Nanobody variants against the DNA base-flipping protein YbaZ

Target, YbaZ from Stutzerimonas balearica: MPDNFSAFSSPDDPAGRRSAVYAIMAQIPPGKVISYGELAALAGLGRAARWVGRLMSQLPDDTTLPWHRVIAAGGRLSLPAGSAAGAEQRARLRAEGLTIVKDRVDMRRHGWRSTESSG

Starting nanobody: DVQLVESGGGLVQPGGSLRLSCAASGFAFSSSRMGWFRQAPGKEREFIGTISSSGSSTWYAVSEKGRFTISRDNSKNTLYLQMNSLRPEDTAVYYCARRALPHFDDAIDYWGQGTLVTVSS

Predicted complex (target, then binder):
Amino acid sequence: MPDNFSAFSSPDDPAGRRSAVYAIMAQIPPGKVISYGELAALAGLGRAARWVGRLMSQLPDDTTLPWHRVIAAGGRLSLPAGSAAGAEQRARLRAEGLTIVKDRVDMRRHGWRSTESSG
Amino acid sequence: DVQLVESGGGLVQPGGSLRLSCAASGFAFSSSRMGWFRQAPGKEREFIGTISSSGSSTWYAVSEKGRFTISRDNSKNTLYLQMNSLRPEDTAVYYCARRALPHFDDAIDYWGQGTLVTVSS
Repeated sequence: MPDNFSAFSSPDDPAGRRSAVYAIMAQIPPGKVISYGELAALAGLGRAARWVGRLMSQLPDDTTLPWHRVIAAGGRLSLPAGSAAGAEQRARLRAEGLTIVKDRVDMRRHGWRSTESSG
Repeated sequence: DVQLVESGGGLVQPGGSLRLSCAASGFAFSSSRMGWFRQAPGKEREFIGTISSSGSSTWYAVSEKGRFTISRDNSKNTLYLQMNSLRPEDTAVYYCARRALPHFDDAIDYWGQGTLVTVSS
């Protein structure tokens, strides 16, 4: 329900921060990934990677937002492969064509708007 | 204490069917996303699929190709896995899990003991 009050929400309030993160997440295309820190930077939250992780934990269980495309810096999949979330994330990424080697994806190939691939 | 108890495993012929159950207690099952997993000897635990708290939304790993169906009965605190057209490569210990969405700092899961499914002629 967007209205003029939604347009006045700022990144400095909890709802505005959540909306900014979720809006950018919704734009990540299949086959691409972004780090928690890069997502925070795009959302105007600076280096608040921990805050991004907390916001993602508040997603409804029927969400269509691509939480699986948000990973640790350097292409690392920090959720353990043996965990339920880590196993699901890997299954979803593989279904989108990503290759995972030693818990990493190639950010040169799969990074979305990543500054890490500029080096 | 969270408890998840799988049952319904056994020996089945190729092409056969089994229905696994997962009895849940110690948490608000009707508010929890749930998942099914399996682990064959010497292999990593493999994701099968997940179901939303209401049962209205499911997602399945591509390897299942529509042979498996996840369902739930919130009035009985029970999760189900219907497996059809079973093949020898489906032989594994099957586990249910409470499947929370990822938290930044915590990936602790609640797992059942598992139930063995053996597909062999």

The starting binder lays its framework residues Phe37 and Phe47, along with Trp59 of CDR2, against a target helix spanning Ala84 to Ala95. Binder Arg33 and Arg99 form salt bridges with Glu88 of that helix, and CDR3 reaches toward target Tyr36, Ser57, Trp67 and the loop around Asp61. Numbering is sequential along each chain and follows no antibody scheme.

Every structure and effect reported here rests on computation rather than measurement. Each variant is made from, and compared with, the best design so far, called the template.

Does F104L strengthen binding to the target?

Prediction: No, binding stays about the same. In CDR3, Phe104 rests against target Tyr36, Ala49, Arg50 and Gly53. Leucine keeps only Tyr36, suggesting that the other contacts add little here.

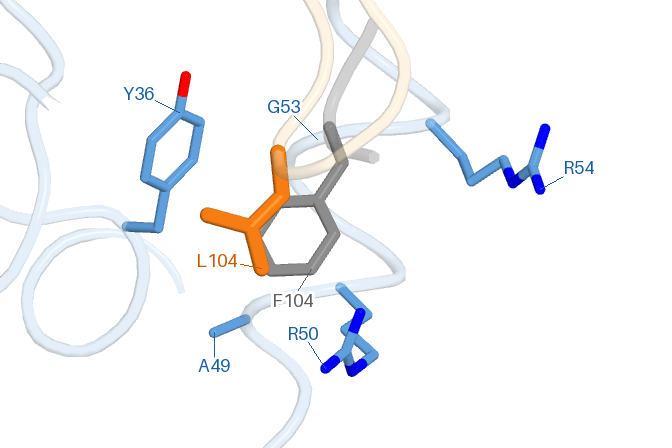
F104L near target Tyr36, Arg50 and Gly53, with the old side chain gray, the new one orange and target residues blue. Each close-up shows one of several predicted models, with close polar atoms joined by dashes; the description keeps to bonds found in a majority of the models.

Is binding preserved in the A97E variant?

Prediction: No, it is greatly reduced. Ala97, at the base of CDR3, has no lasting target contact, and glutamate only grazes target Ala84. Binder Arg45 and Arg99 gain hydrogen bonds to the target backbone, but binder Phe37 loses target Ala84 and Ala87, and binder Asp109 leaves target Ser83. The larger, charged side chain may disrupt the framework's fit against the helix.

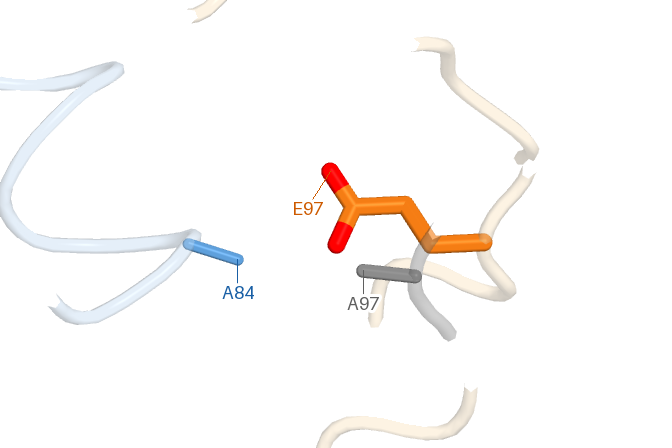
A97E beside target Ala84.

Does binding get worse or better with H103A?

Prediction: Most likely neither. His103 in CDR3 hydrogen-bonds to target Ser57. Alanine still touches that serine but cannot make the bond, which therefore seems dispensable.

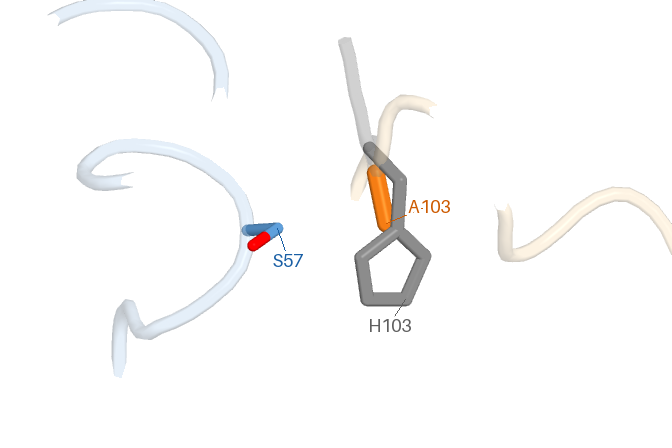
H103A beside target Ser57.

What is the binding consequence of W59R?

Prediction: None. Binder Trp59 lies against target Ala91 and Arg92. Arginine gives up Ala91 but stays against Arg92 despite their like charges, so its long side chain may substitute for the ring.

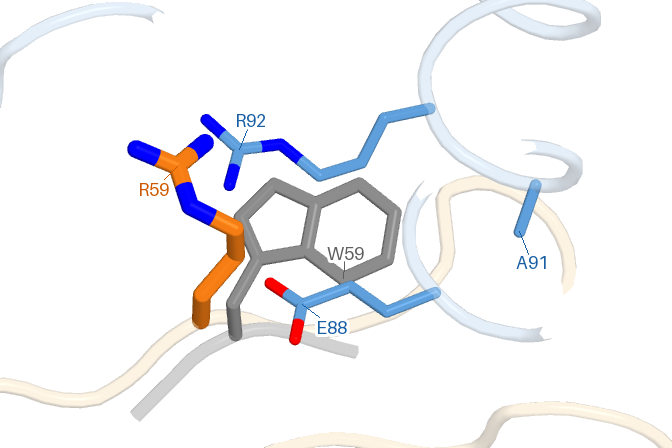
W59R with target Glu88, Ala91 and Arg92.

Should I expect D109V to boost binding?

Prediction: No, expect essentially no change. Asp109 in CDR3 touches target Ser83 and Ala84 and hydrogen-bonds to the latter's backbone. Valine retains only nonpolar contact with Ala84, which apparently suffices.

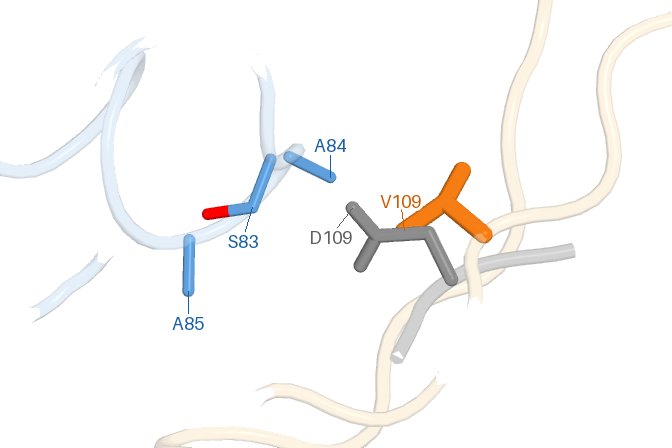
D109V with target Ser83, Ala84 and Ala85.

Claim: the W59S variant is a better binder than the template. Agree or disagree?

Prediction: Disagree; it binds worse. Serine loses the tryptophan's contacts with target Ala91 and Arg92 and finds no stable replacement. Since arginine is tolerated, the likely problem is that serine is too short to reach the helix.

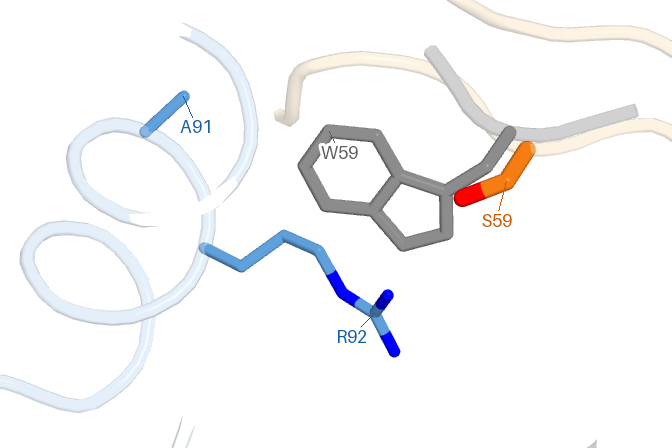
W59S with target Ala91 and Arg92.

Does F104V strengthen binding?

Prediction: No, binding is about level. Valine trades the ring's patch around target Tyr36 and Gly53 for contact with target Ser57. As with leucine, a smaller hydrophobic residue seems adequate in this template.

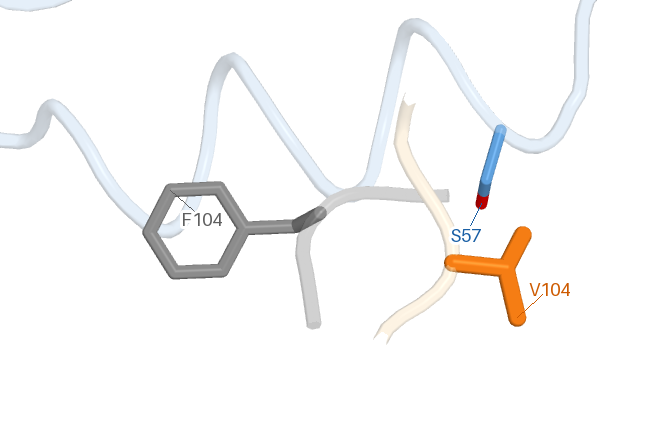
F104V near target Ser57, with the old binder laid onto the new pose.

Is binding preserved in the H103Y variant?

Prediction: Yes, essentially preserved. Tyrosine loses the hydrogen bond to target Ser57 but stays against it and adds target Tyr36 and Gly53. Binder Phe104 meanwhile loses those two partners and target Arg50, so the neighboring rings may simply be exchanging one surface.

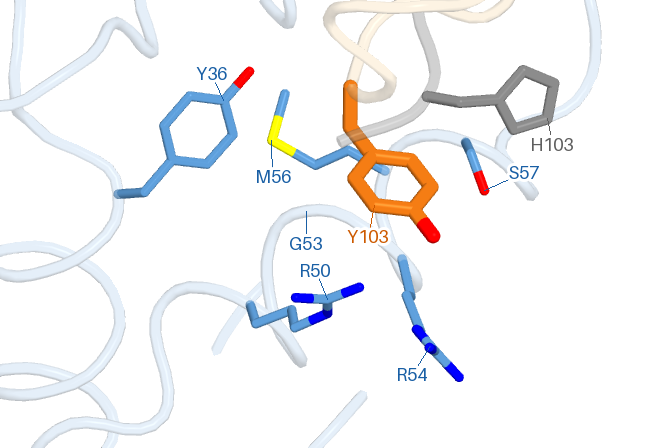
H103Y with target Tyr36, Gly53 and Ser57.

Can you tell me whether binding gets worse or better with R33Q?

Prediction: Most likely neither. Arg33 in CDR1 touches target Asp61 and pairs with target Glu88, but also sits near the target's positive Arg92. Glutamine gives up the salt bridge, removes the repulsion and adds a backbone hydrogen bond with Asp61. These changes plausibly cancel.

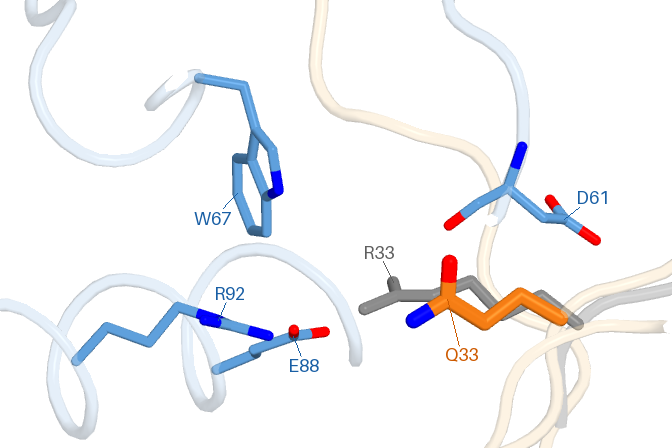
R33Q with target Asp61, Glu88 and Arg92.

What verdict describes the effect of T50Q on binding?

Prediction: None. Thr50 in CDR2 only brushes target Glu88 and Arg92, and the longer, still neutral glutamine does the same. The starting design remains the template.

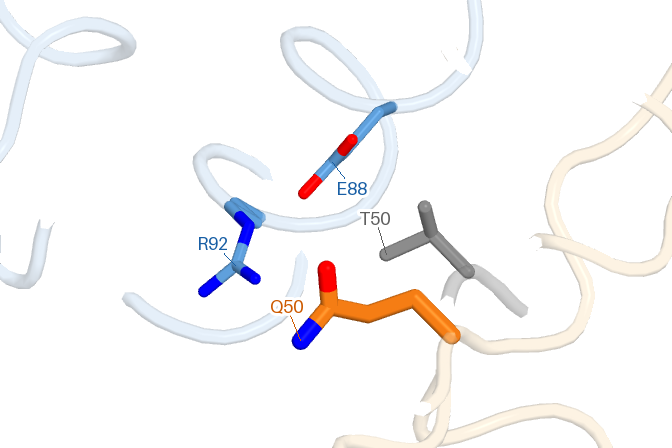
T50Q with target Glu88 and Arg92.

Should I expect P102S to boost binding?

Prediction: Yes, a boost is likely. Pro102 in CDR3 sits against target Trp67 and Leu79, whereas serine only skims target Ser57 and Leu79, so its own contacts do not explain the gain. Elsewhere, binder Thr50 meets target Glu88, binder Ser52 meets target Asp62, and binder His103 moves from target Ser57 to Leu79, while binder Leu101 leaves target Leu59. Removing proline's backbone constraint may let the loop settle differently. This variant becomes the template.

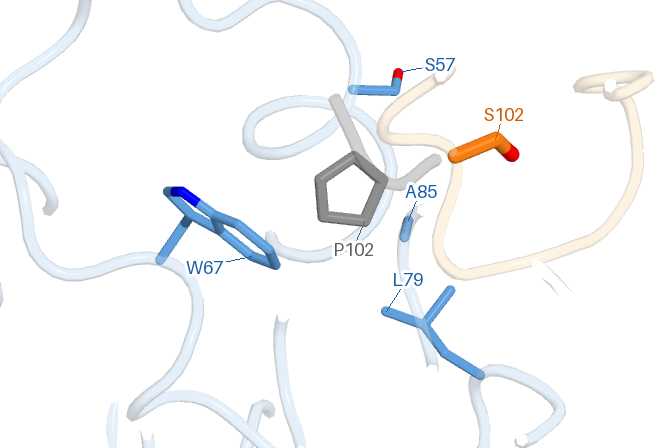
P102S with target Ser57, Trp67 and Leu79.

Claim: adding F104Y makes a better binder than the template. Agree or disagree?

Prediction: Disagree; it is about equal. Tyrosine keeps target Gly53, adds Arg54 and hydrogen-bonds to the backbone of Arg50, but gives up phenylalanine's packing against target Tyr36 and Arg50. The exchange appears even.

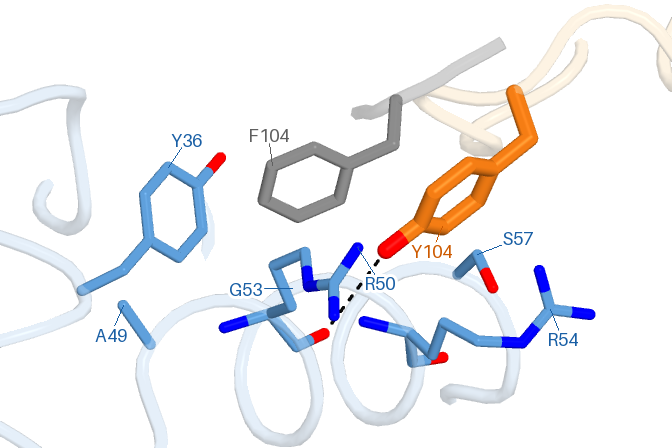
F104Y with target Tyr36, Arg50, Gly53 and Arg54.

Does S52G strengthen binding?

Prediction: No, binding stays much the same. Ser52 in CDR2 touches target Asp62, while glycine makes only glancing contact with target Asp61. Binder Phe104 picks up target Arg54, so the lost contact is probably minor or offset.

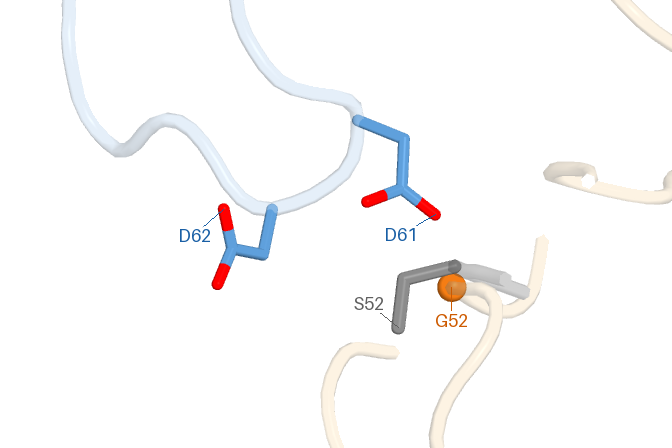
S52G with target Asp61 and Asp62.

Is binding preserved in the W59E variant?

Prediction: Yes, essentially preserved. Tryptophan here covers target Ala91, Arg92 and Ala95. Glutamate loses both alanines but lies along Arg92 and forms a salt bridge with it. With either charge tolerated at this position, packing against Arg92 looks like the shared requirement.

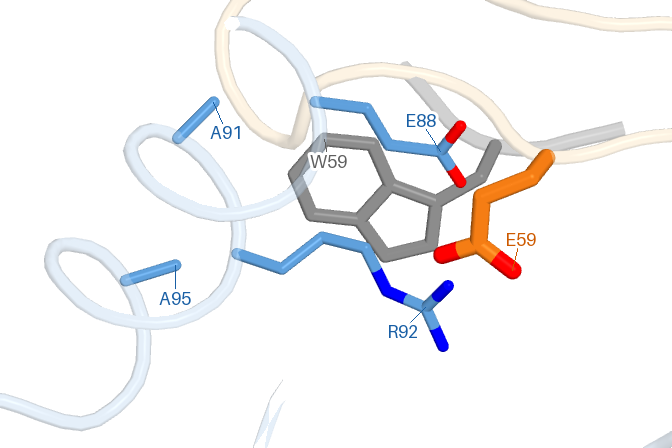
W59E with target Ala91, Arg92 and Ala95.

Does binding get worse or better with T50K?

Prediction: Worse, most likely. Lysine keeps threonine's contact with target Glu88 and adds a salt bridge, but brings positive charge close to target Arg92. Binder Ser52 also loses target Asp62. Neutral glutamine is tolerated in the earlier template, which suggests that the charge costs more than the bridge returns.

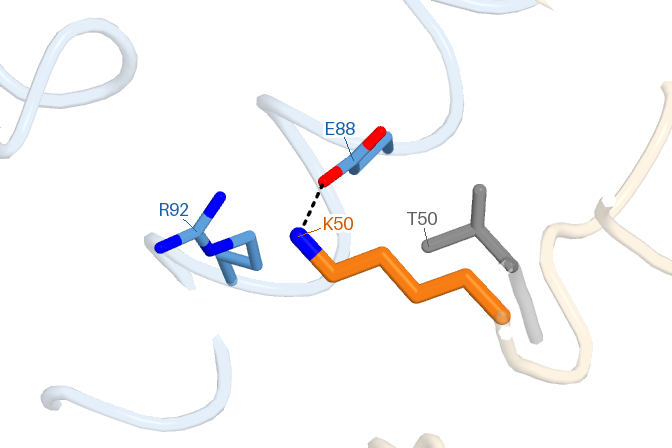
T50K with target Glu88 and Arg92.

What is the binding consequence of S53H?

Prediction: None. Ser53 in CDR2 hydrogen-bonds to target Asp61 through both backbone and side chain. Histidine preserves both bonds and adds some packing, while contacts elsewhere are gained and lost with no evident net benefit.

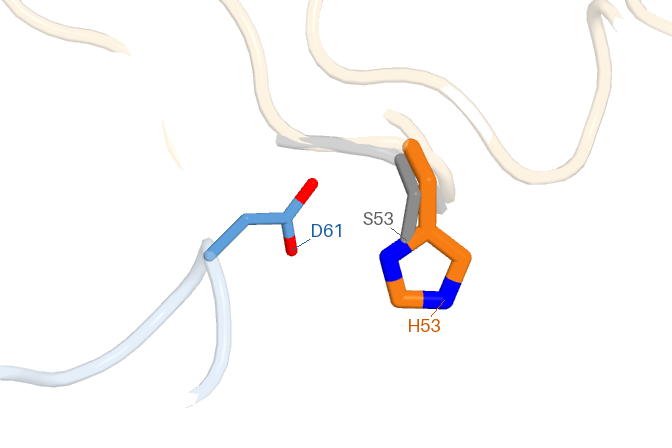
S53H beside target Asp61.

Should I expect H103P to boost binding?

Prediction: Yes, a boost is likely. In the template, binder His103 hydrogen-bonds to target Tyr36 and touches Met56 and Leu79. Proline instead sits against target Thr63 and Trp67, and the binder shifts its pose. Binder Arg33 gains salt bridges with target Asp61 and Glu88 and escapes the like charge of Arg92. Binder Leu101 gains target Asp61, though binder Thr50 leaves Glu88. Proline may hold CDR3 in a shape that favors this arrangement. The mutation joins P102S in the template.

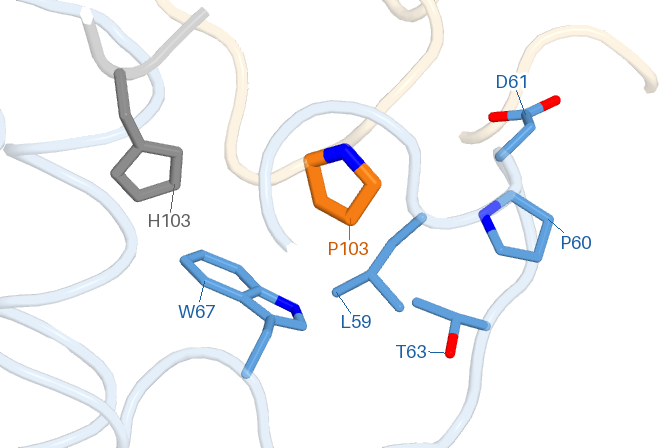
H103P near target Asp61, Thr63 and Trp67, with the old binder laid onto the new pose.

Claim: the W59D variant is a better binder than this template. Agree or disagree?

Prediction: Disagree; it binds far worse. Aspartate forms a salt bridge with target Arg92 but loses tryptophan's packing against it and Ala91. The binder moves, and its Arg33 loses the bridges to target Asp61 and Glu88. Aspartate is probably too short to pack as glutamate does, although the two are tested in different templates.

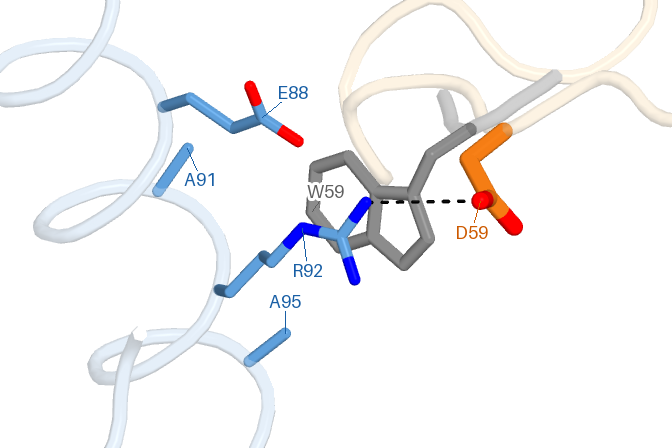
W59D with target Glu88, Ala91 and Arg92.

Does W59P strengthen binding?

Prediction: No, binding gets much weaker. Proline loses target Ala91 and Arg92 and scarcely reaches Glu88, while binder Arg33 loses its hydrogen bond to the backbone of target Asp61. Lost packing is again the likely cause, and proline may also distort the binder's backbone.

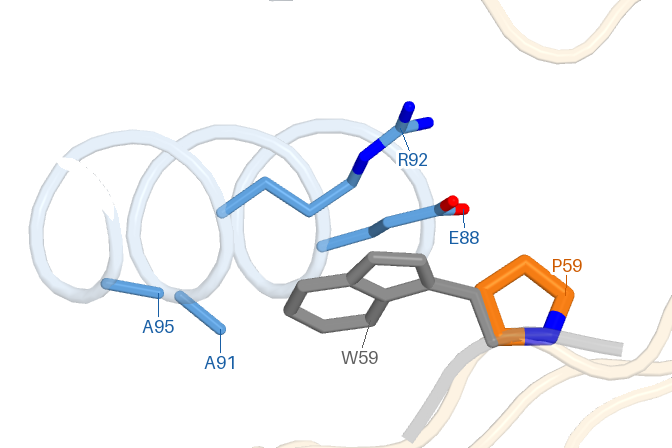
W59P with target Glu88, Ala91 and Arg92.

The best design is P102S/H103P, predicted to bind far better than the start, with a confidently modelled interface: DVQLVESGGGLVQPGGSLRLSCAASGFAFSSSRMGWFRQAPGKEREFIGTISSSGSSTWYAVSEKGRFTISRDNSKNTLYLQMNSLRPEDTAVYYCARRALSPFDDAIDYWGQGTLVTVSS

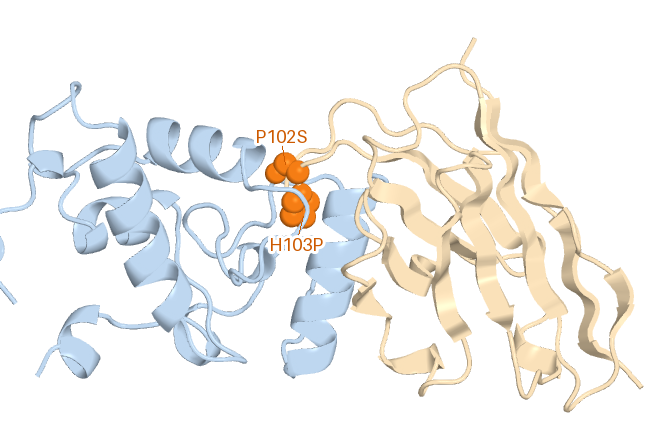
The final complex, with the target pale blue, the binder pale orange and the side chains changed by P102S/H103P as orange spheres.

The predictions favor a binder that covers the target helix from Ala84 to Ala95 with nonpolar surface, supplied here by Phe37, Phe47, Trp59 and Val62. Binder position 59 appears to need a side chain long enough to lie against target Arg92: tryptophan, arginine and glutamate serve where tested, while serine, aspartate and proline do not. Binder Arg33 and Arg99 pair with target Glu88, and binder Arg33 and Ser53 hold target Asp61, although glutamine at 33 and histidine at 53 are tolerated in earlier templates.

In CDR3, the predictions favor serine at 102 followed by proline at 103. In the final model, the serine hydrogen-bonds to the backbone of target Met56, Ser57 and Leu59, and the proline meets target Thr63 and Trp67. Binder Phe104 lies among target Tyr36, Met56, Ser57, Trp67 and Leu79, and its tolerance of substitution is tested only before this arrangement forms. Besides short side chains at binder position 59, the changes to avoid are glutamate at 97 and lysine at 50. On this target, a new salt bridge alone is no assurance of better predicted binding.